# Reshaping a minibinder against a Bacillota RCK domain protein

The binder covers a largely helical surface on its target, an RCK N-terminal domain-containing protein from Bacillota. At one end lies a hydrophobic patch of proline, leucine and isoleucine, and at the other a polar region rich in arginine. An 83-residue minibinder spans both with its third and fourth helices. Every structure and binding outcome here is a computed prediction, untested by experiment.

Target sequence: MEKSQEFILVSAPNKAGEEFIRQLIFKRISFVAIANNRVEQERLHELGCTNMILIDTRDEQTWIIPEFPVSKVFLFESSLNLCCRYLRICRTWTTESIYVITHSSNPRLIYKGLGADVVLHTNHHQVSFLISSIVS

Starting binder sequence: QSFYDFLENMSRDEAEEFVKKFEKGLKQIGPNSPKGLKILKKMADIVMKFASKLEKEGINSKKANWLIARMLEIVLELIEENQ

Modelled complex:
Amino acid sequence: MEKSQEFILVSAPNKAGEEFIRQLIFKRISFVAIANNRVEQERLHELGCTNMILIDTRDEQTWIIPEFPVSKVFLFESSLNLCCRYLRICRTWTTESIYVITHSSNPRLIYKGLGADVVLHTNHHQVSFLISSIVS
Amino acid sequence: QSFYDFLENMSRDEAEEFVKKFEKGLKQIGPNSPKGLKILKKMADIVMKFASKLEKEGINSKKANWLIARMLEIVLELIEENQ
């Protein structure tokens, strides 16, 4: 069996995440988006996402390990609770870097304690520097 | 600092048991009442401030970080479930 392609996972419940996804699509970089509910799924579909997984982070029966290898994970925080649930879920899916991108001033310790490798505090939607972490 | 040393000396199993006991204790506060919910919000603030203090002091321990993050997550989950 051939080695399957690894996929970047992206959770993008905010504007910075949407911009990141637009850049991935523009640069034709393969990724899988995570949707927490059907409303988010529809929003991501409208952005142009064709490859998504739907996970209800409050229903462990939906925490099925992806059928594809997961590489890097990018979690754009909309709320701390949701971000923390995603960290606990995704940490079990990959040994590669998990990035948290947050507009909050919460201490990095909270995210790193749940499995984040990189925590980026940002006040803007400029995310093109993250593309460099993917291609390098 | 003696509390930090206590956390550092826990085994992984001891830390997981501590988290289970912490969650059980929180559920006994009556989180579905206005008074219980207020207590949970105060606890979330206390845990968050403690995490901020440790980070400012440059203290970085995987076990302590995990334990603090888990405690905060549990408090915040109960708050979310009861608002």
């Amino acid at each position: 069996m051939e080695k399957s392609q690894e996929f970047i996972l992206v959770s993008a419940p905010n504007k910075a995440g949407e911009e990141f996804i637009r850049q991935l699509i523009f640069k034709r970089i393969s990724f899988v988006a995570i949707a927490n509910n059907r409303v988010e799924q529809e929003r991501l579909h409208e952005l142009g996402c064709t490859n998504m997984i739907l996970i209800d982070t409050r229903d462990e029966q939906t925490w099925i390990i992806p059928e594809f290898p997961v590489s890097k994970v990018f979690l754009f925080e909309s709320s701390l609770n949701l971000c923390c649930r995603y960290l606990r879920i995704c940490r079990t899916w990959t040994t590669e870097s998990i990035y948290v991108i947050t507009h909050s001033s919460n201490p990095r310790l909270i995210y790193k304690g749940l499995g984040a490798d990189v925590v980026l505090h940002t006040n803007h939607h400029q995310v093109s520097f993250l593309i460099s972490s993917i291609v390098s | 600092q003696s509390f930090y040393d206590f956390l550092e000396n826990m085994s992984r199993d001891e830390a997981e048991e501590f988290v289970k006991k912490f969650e059980k204790g929180l559920k006994q506060i009556g989180p579905n009442s206005p008074k219980g919910l207020k207590i949970l919000k105060k606890m979330a603030d206390i845990v968050m401030k403690f995490a901020s203090k440790l980070e400012k002091e440059g203290i970085n321990s995987k076990k302590a970080n995990w334990l603090i993050a888990r405690m905060l997550e549990i408090v915040l989950e109960l708050i979310e479930e009861n608002q």

Binder helix 3 lies against the target's Pro107, Arg108, Leu109 and Ile110. Helix 4 runs from that patch past the target's Gly113 and Leu114 to Leu80, Asn81, Cys84 and the arginines Arg58, Arg85 and Arg88. Each step edits the best design so far and is compared with it.

## Around the hydrophobic patch

The first step, R70L, is predicted to bind far worse. Binder Arg70, on helix 4, packs against the target's Leu114 while sitting near the like charge of Arg88. Leucine would remove that repulsion and keep a greasy surface, yet the variant has no reliable modelled placement on the target. The arginine's long stem or polar tip may matter more than the repulsion, though the contacts do not settle this. Arg70 stays.

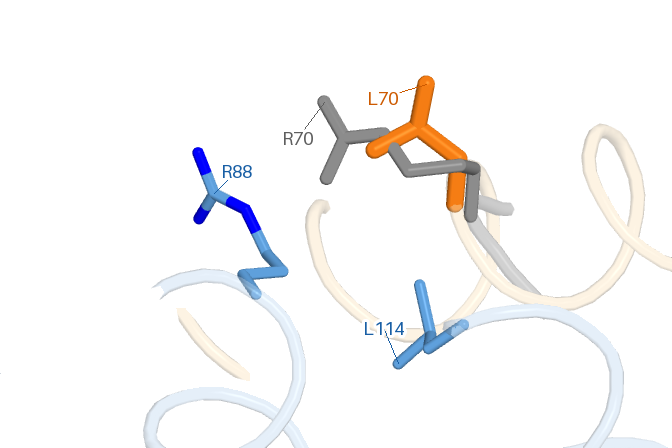
R70L beside the target's Arg88 and Leu114, with the old side chain in gray, the new one in orange and target residues in blue. Throughout, dashed lines are the polar contacts of just the one model drawn; the text follows the consensus of the predictions, so the two can differ.

With M48K, predicted affinity increases. Binder Met48, on helix 3, rests on the target's Pro107 and Ile110, whereas lysine gives up that packing and hydrogen bonds to Asn106. Elsewhere, binder Ala51 gains contact with Pro107, and Arg70 with the target's Arg88. A polar side chain at the edge of the patch may let the helices settle more closely. The edit is carried forward.

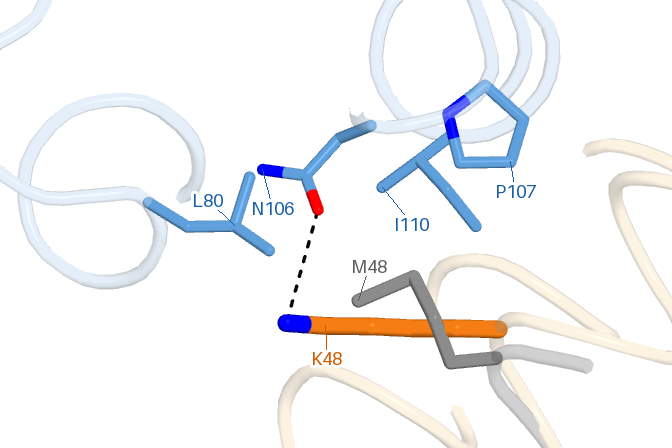
M48K with the target's Leu80, Asn106, Pro107 and Ile110.

A51K is expected to hurt badly. Binder Ala51, a turn further along helix 3, fits against the target's Pro107 and Ile110, and with lysine there no convincing complex emerges. The likely problem is a long, charged side chain in a hydrophobic space that a methyl group already fills. Alanine is retained.

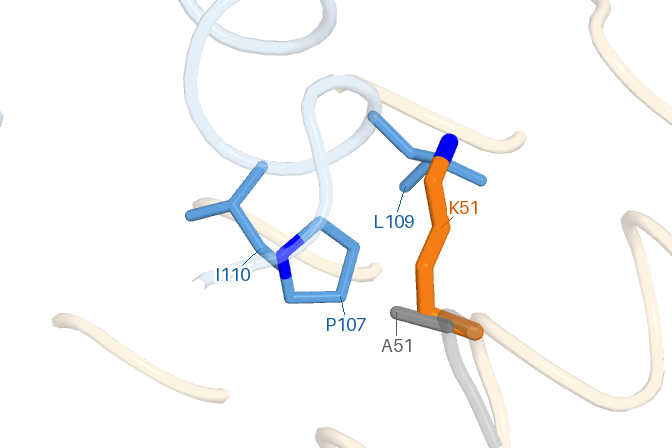
A51K, overlaid on the earlier design's pose, with the target's Pro107, Leu109 and Ile110.

## Helix 4 and its coupling to helix 3

The next step combines R70Y + L72Q + L76F + E81V, and predicted affinity decreases sharply. All four lie on binder helix 4. Beforehand, Arg70 touches the target's Arg88 and Leu114, Leu72 packs on Ile110, Leu76 packs on Leu80, and Glu81 just grazes Arg58. Afterwards the binder's position is too uncertain to read contacts from. A polar glutamine facing Ile110 is one plausible cost, but no edit can be singled out here, and the set is dropped.

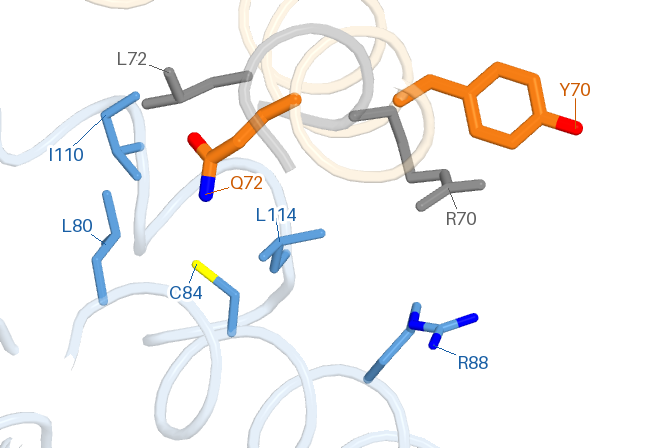
R70Y + L72Q with the target's Leu80, Cys84, Arg88, Ile110 and Leu114.

Taken alone, L76F is predicted to bind far worse. The phenylalanine still packs on the target's Leu80, and a backbone hydrogen bond to Asn81 appears. The losses are on helix 3, where binder Ala51 leaves the target's Ile110, and Glu55 loses both its packing on Pro107 and its hydrogen bond to the Leu109 backbone. The bulkier ring seems to shift the whole binder, showing why an edit must be judged across the entire interface. Leu76 remains.

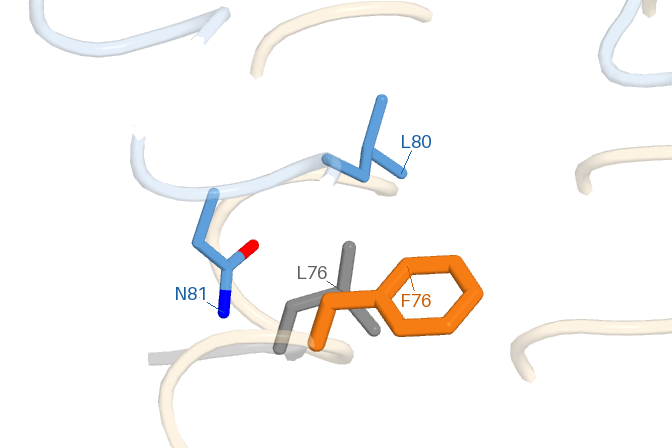
L76F next to the target's Leu80 and Asn81.

A large decrease in predicted affinity follows A51M. Methionine keeps the alanine's contacts with the target's Pro107 and Ile110 and also reaches Leu109. However, binder Leu54 comes off Leu109, and Glu55, though now packing on that leucine, loses its backbone hydrogen bond and its contact with Pro107. Since a charged and a hydrophobic replacement both do poorly, size is probably the constraint at position 51. The edit is discarded.

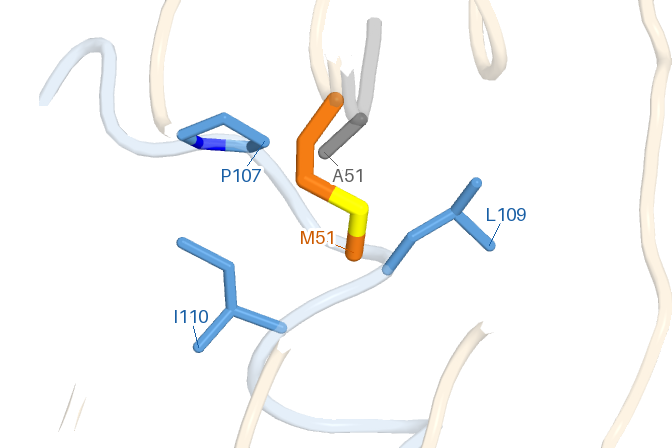
A51M against the target's Pro107, Leu109 and Ile110.

## The acidic side chains

D5E + F6Y + E55D + E77D is expected to help. Binder positions 5 and 6, on helix 1, make no lasting target contact in either form. On helix 3, Asp55 keeps the glutamate's packing on the target's Pro107 and Arg108 and its hydrogen bonds to the backbone of Arg108 and Leu109, and adds packing on Leu109. On helix 4, Asp77 stops packing on the target's Asn81 but retains the hydrogen bond to it and the salt bridges with Arg58 and Arg85.

Binder Ser52 also comes to rest on the target's Pro107, and binder Glu81 on Arg58. Aspartate offers the same charge as glutamate on a shorter arm, which may draw the surfaces together, but the gain belongs to the group. All four edits enter the best design so far.

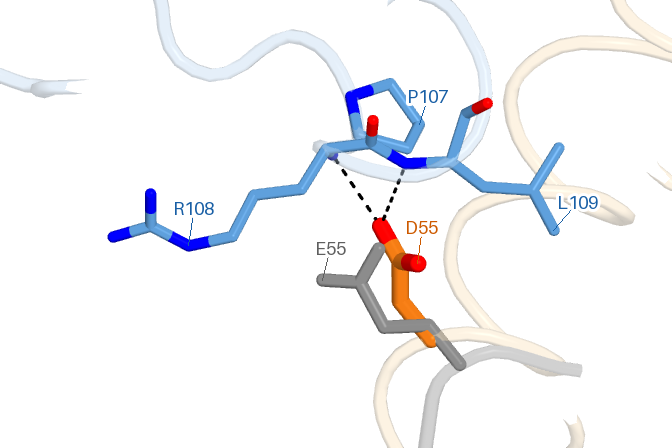
E55D with the target's Pro107, Arg108 and Leu109.

E81V leaves predicted affinity about the same. Binder Glu81, near the end of helix 4, now packs on the target's Arg58 and forms a salt bridge with it, while valine only brushes it. Binder Asp77 also loses its bridge to Arg58 and Ser52 its contact with Pro107, although Lys48 recovers a hydrogen bond to Asn106. Charge pairs at an exposed rim often contribute little because water competes for them, which may apply here. Glu81 is kept.

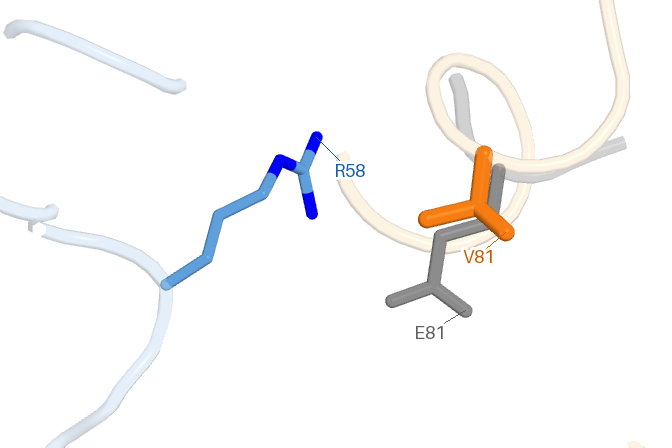
E81V near the target's Arg58.

## The middle of helix 4 and the nearby loop

The binder carrying G25K + S52K + W66Y + E73S is predicted to bind better. Position 25, on helix 2, stays clear of the target, and Lys52 packs on the target's Pro107 as the serine does. On helix 4, Tyr66 keeps the tryptophan's contact with the target's Gly113 and adds Leu114. Binder Glu73 packs on the target's Cys84 and Arg88 and forms a salt bridge with the latter, whereas Ser73 only skims Asn81 and Cys84.

That salt bridge is evidently dispensable in this combination. A better-fitting ring at 66 or less crowding at 73 could explain the gain, but neither edit is tested separately. The whole set is adopted.

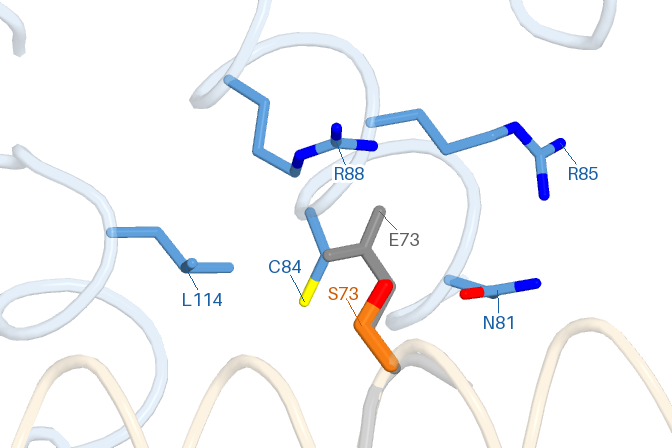
E73S with the target's Asn81, Cys84, Arg85, Arg88 and Leu114.

L76T is expected to hurt a great deal. Binder Leu76 at this point packs on the target's Leu80 and Asn81, while the shorter, more polar threonine scarcely reaches Asn81. Binder Leu72 picks up contact with Leu80, apparently without making up the loss. Together with the phenylalanine result, this suggests a site closely matched to leucine's size and shape, and leucine stays.

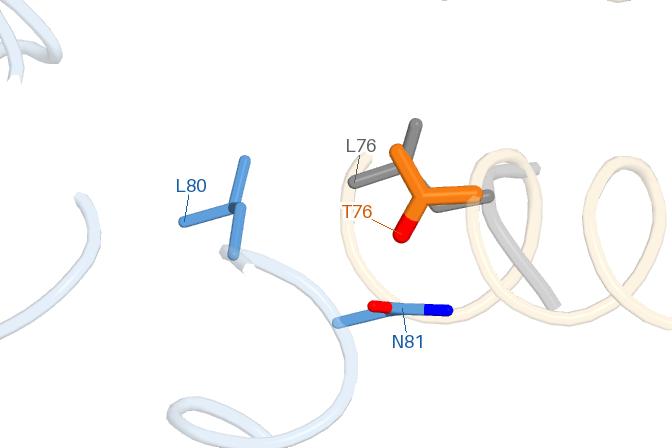
L76T beside the target's Leu80 and Asn81.

Predicted affinity increases with I59K. Binder position 59 lies in the loop between helices 3 and 4, and neither isoleucine nor lysine holds a contact with the target, so contacts do not explain the gain. Lysine may simply suit a loop exposed to water. It joins the best design so far.

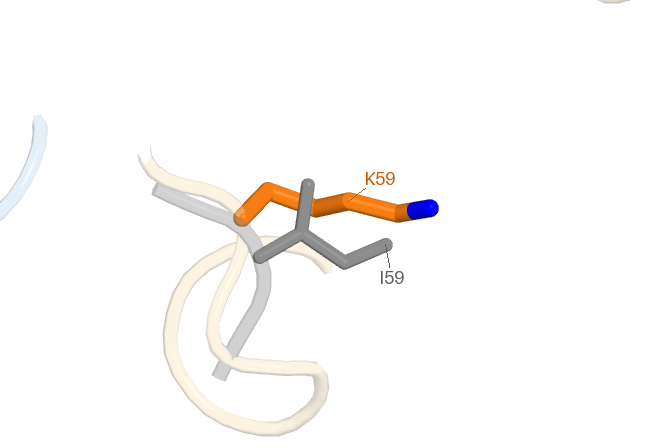
I59K, with no target residue near enough to be drawn.

Y66E is predicted to bind worse. Binder Tyr66 covers the target's Gly113 and Leu114, but glutamate hardly meets Gly113, and binder Arg70 loses its packing on Arg88 and Leu114 as well. Glycine, having no side chain, leaves a flat surface that a ring probably covers better than a flexible acid can. Tyr66 is retained.

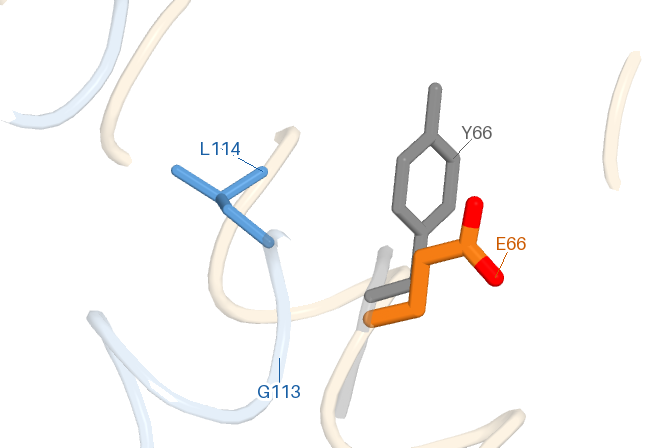
Y66E with the target's Gly113 and Leu114.

## From the arginine rim across both helices

E81Y makes no appreciable difference to predicted affinity. In the best design so far, binder Glu81 no longer has a stable target contact, and tyrosine adds packing on the target's Arg58. Aromatic rings often pair well with arginine, but as with valine, this peripheral position seems to matter little. The glutamate stays.

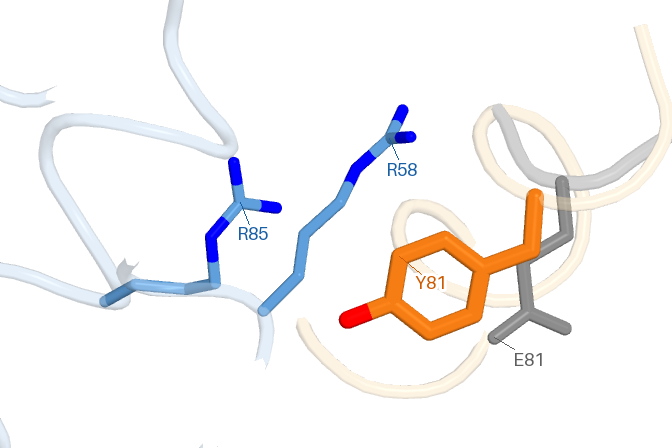
E81Y near the target's Arg58 and Arg85.

For K52R + D55S + S73R + L76Y, predicted affinity decreases steeply. The edits replace binder Lys52 on the target's Pro107, Asp55 with its hydrogen bonds to the Arg108 and Leu109 backbone, Ser73 near Asn81 and Cys84, and Leu76 on Leu80 and Asn81. No dependable arrangement of the complex results. Serine may be too short for those bonds, Arg73 brings positive charge toward target arginines, and Tyr76 repeats the bulk of phenylalanine. Any of these could contribute, and no edit is kept.

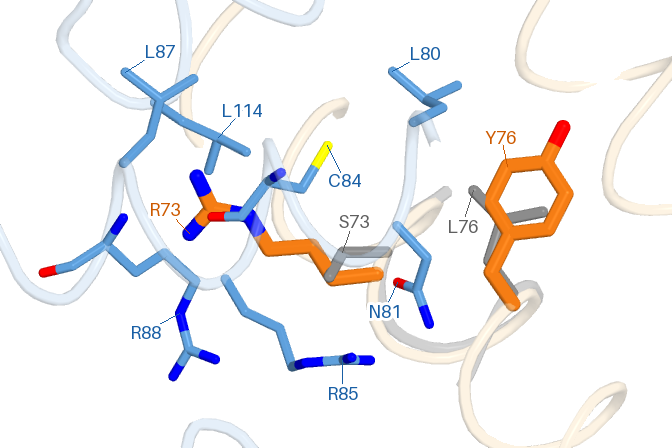
S73R + L76Y, overlaid on the earlier design's pose, with target residues including Leu80, Asn81, Cys84, Arg85 and Arg88.

Y66F + A69N + R70I + D77E is expected to hurt severely. Before these helix 4 edits, binder Tyr66 covers the target's Gly113 and Leu114, Ala69 nestles among Ile110, Gly113 and Leu114, Arg70 packs on Arg88 and Leu114, and Asp77 bonds to Asn81 and Arg85. The variant cannot be placed with confidence. Asparagine may be too large and polar for the alanine's niche, and Ile70 resembles the earlier leucine edit, but the cause is unresolved. The set is left behind.

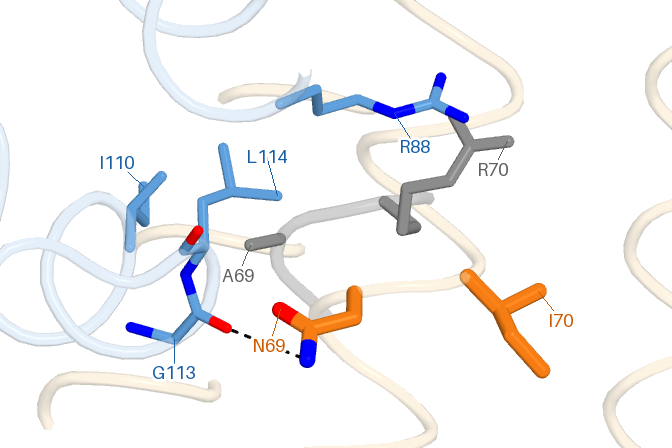
A69N + R70I with the target's Arg88, Ile110, Gly113 and Leu114.

A51I + Y66T + L76V + E81A is predicted to bind far worse. Binder Ala51 on the target's Pro107 and Ile110 grows larger, while Tyr66 on Gly113 and Leu114, Leu76 on Leu80 and Asn81, and the unengaged Glu81 all shrink. The model gives no trustworthy binding geometry. Crowding at 51 and lost packing at 66 and 76 would fit the earlier single edits, though their shares cannot be separated. These edits are set aside.

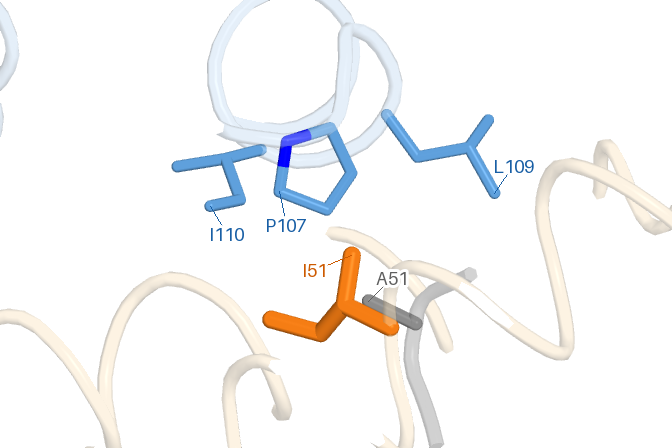
A51I against the target's Pro107, Leu109 and Ile110.

## The interface as a whole

The best design overall is the one reached with I59K, carrying D5E + F6Y + G25K + M48K + S52K + E55D + I59K + W66Y + E73S + E77D. It is predicted to bind far better than the starting binder, and its interface is modelled with confidence.

Final binder sequence: QSFYEYLENMSRDEAEEFVKKFEKKLKQIGPNSPKGLKILKKMADIVKKFAKKLDKEGKNSKKANYLIARMLSIVLDLIEENQ

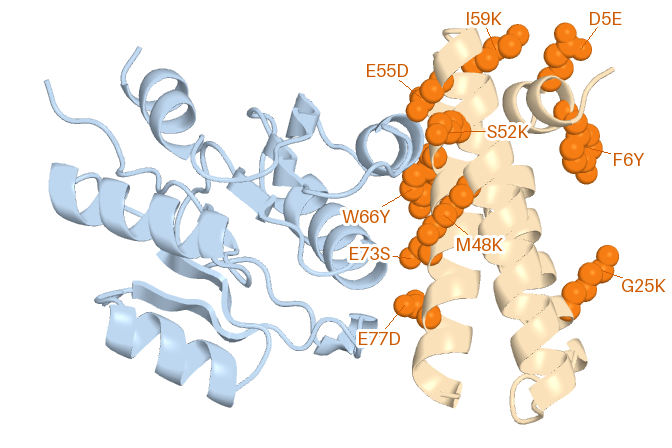
The whole final complex, with the target in pale blue, the binder in pale orange and side chains that differ from the start as orange spheres.

On the target's hydrophobic patch, the predictions favor a close fit: small alanines at binder positions 51 and 69, with Leu54, Asn65, Ile68 and Leu72 packing around the target's Leu109 and Ile110. Along helix 4 they favor tyrosine at 66 over the target's Gly113 and Leu114, arginine at 70 despite the nearby Arg88, and leucine at 76 against Leu80.

The favored polar anchors are acidic. Binder Asp55 holds the backbone of the target's Arg108 and Leu109, Asp77 and Glu80 engage Asn81 and Arg85, and Glu80 also bridges to Arg58. Lysine is preferred at binder positions 48 and 59, although neither has a steady target contact in the final model, and position 81 tolerates varied chemistry.

The predictions argue against larger side chains at binder position 51, a bulkier or smaller one at 76, an acid at 66, and trading Arg70 for a hydrophobic residue. Above all, they favor side chains that let both helices sit on the target at once.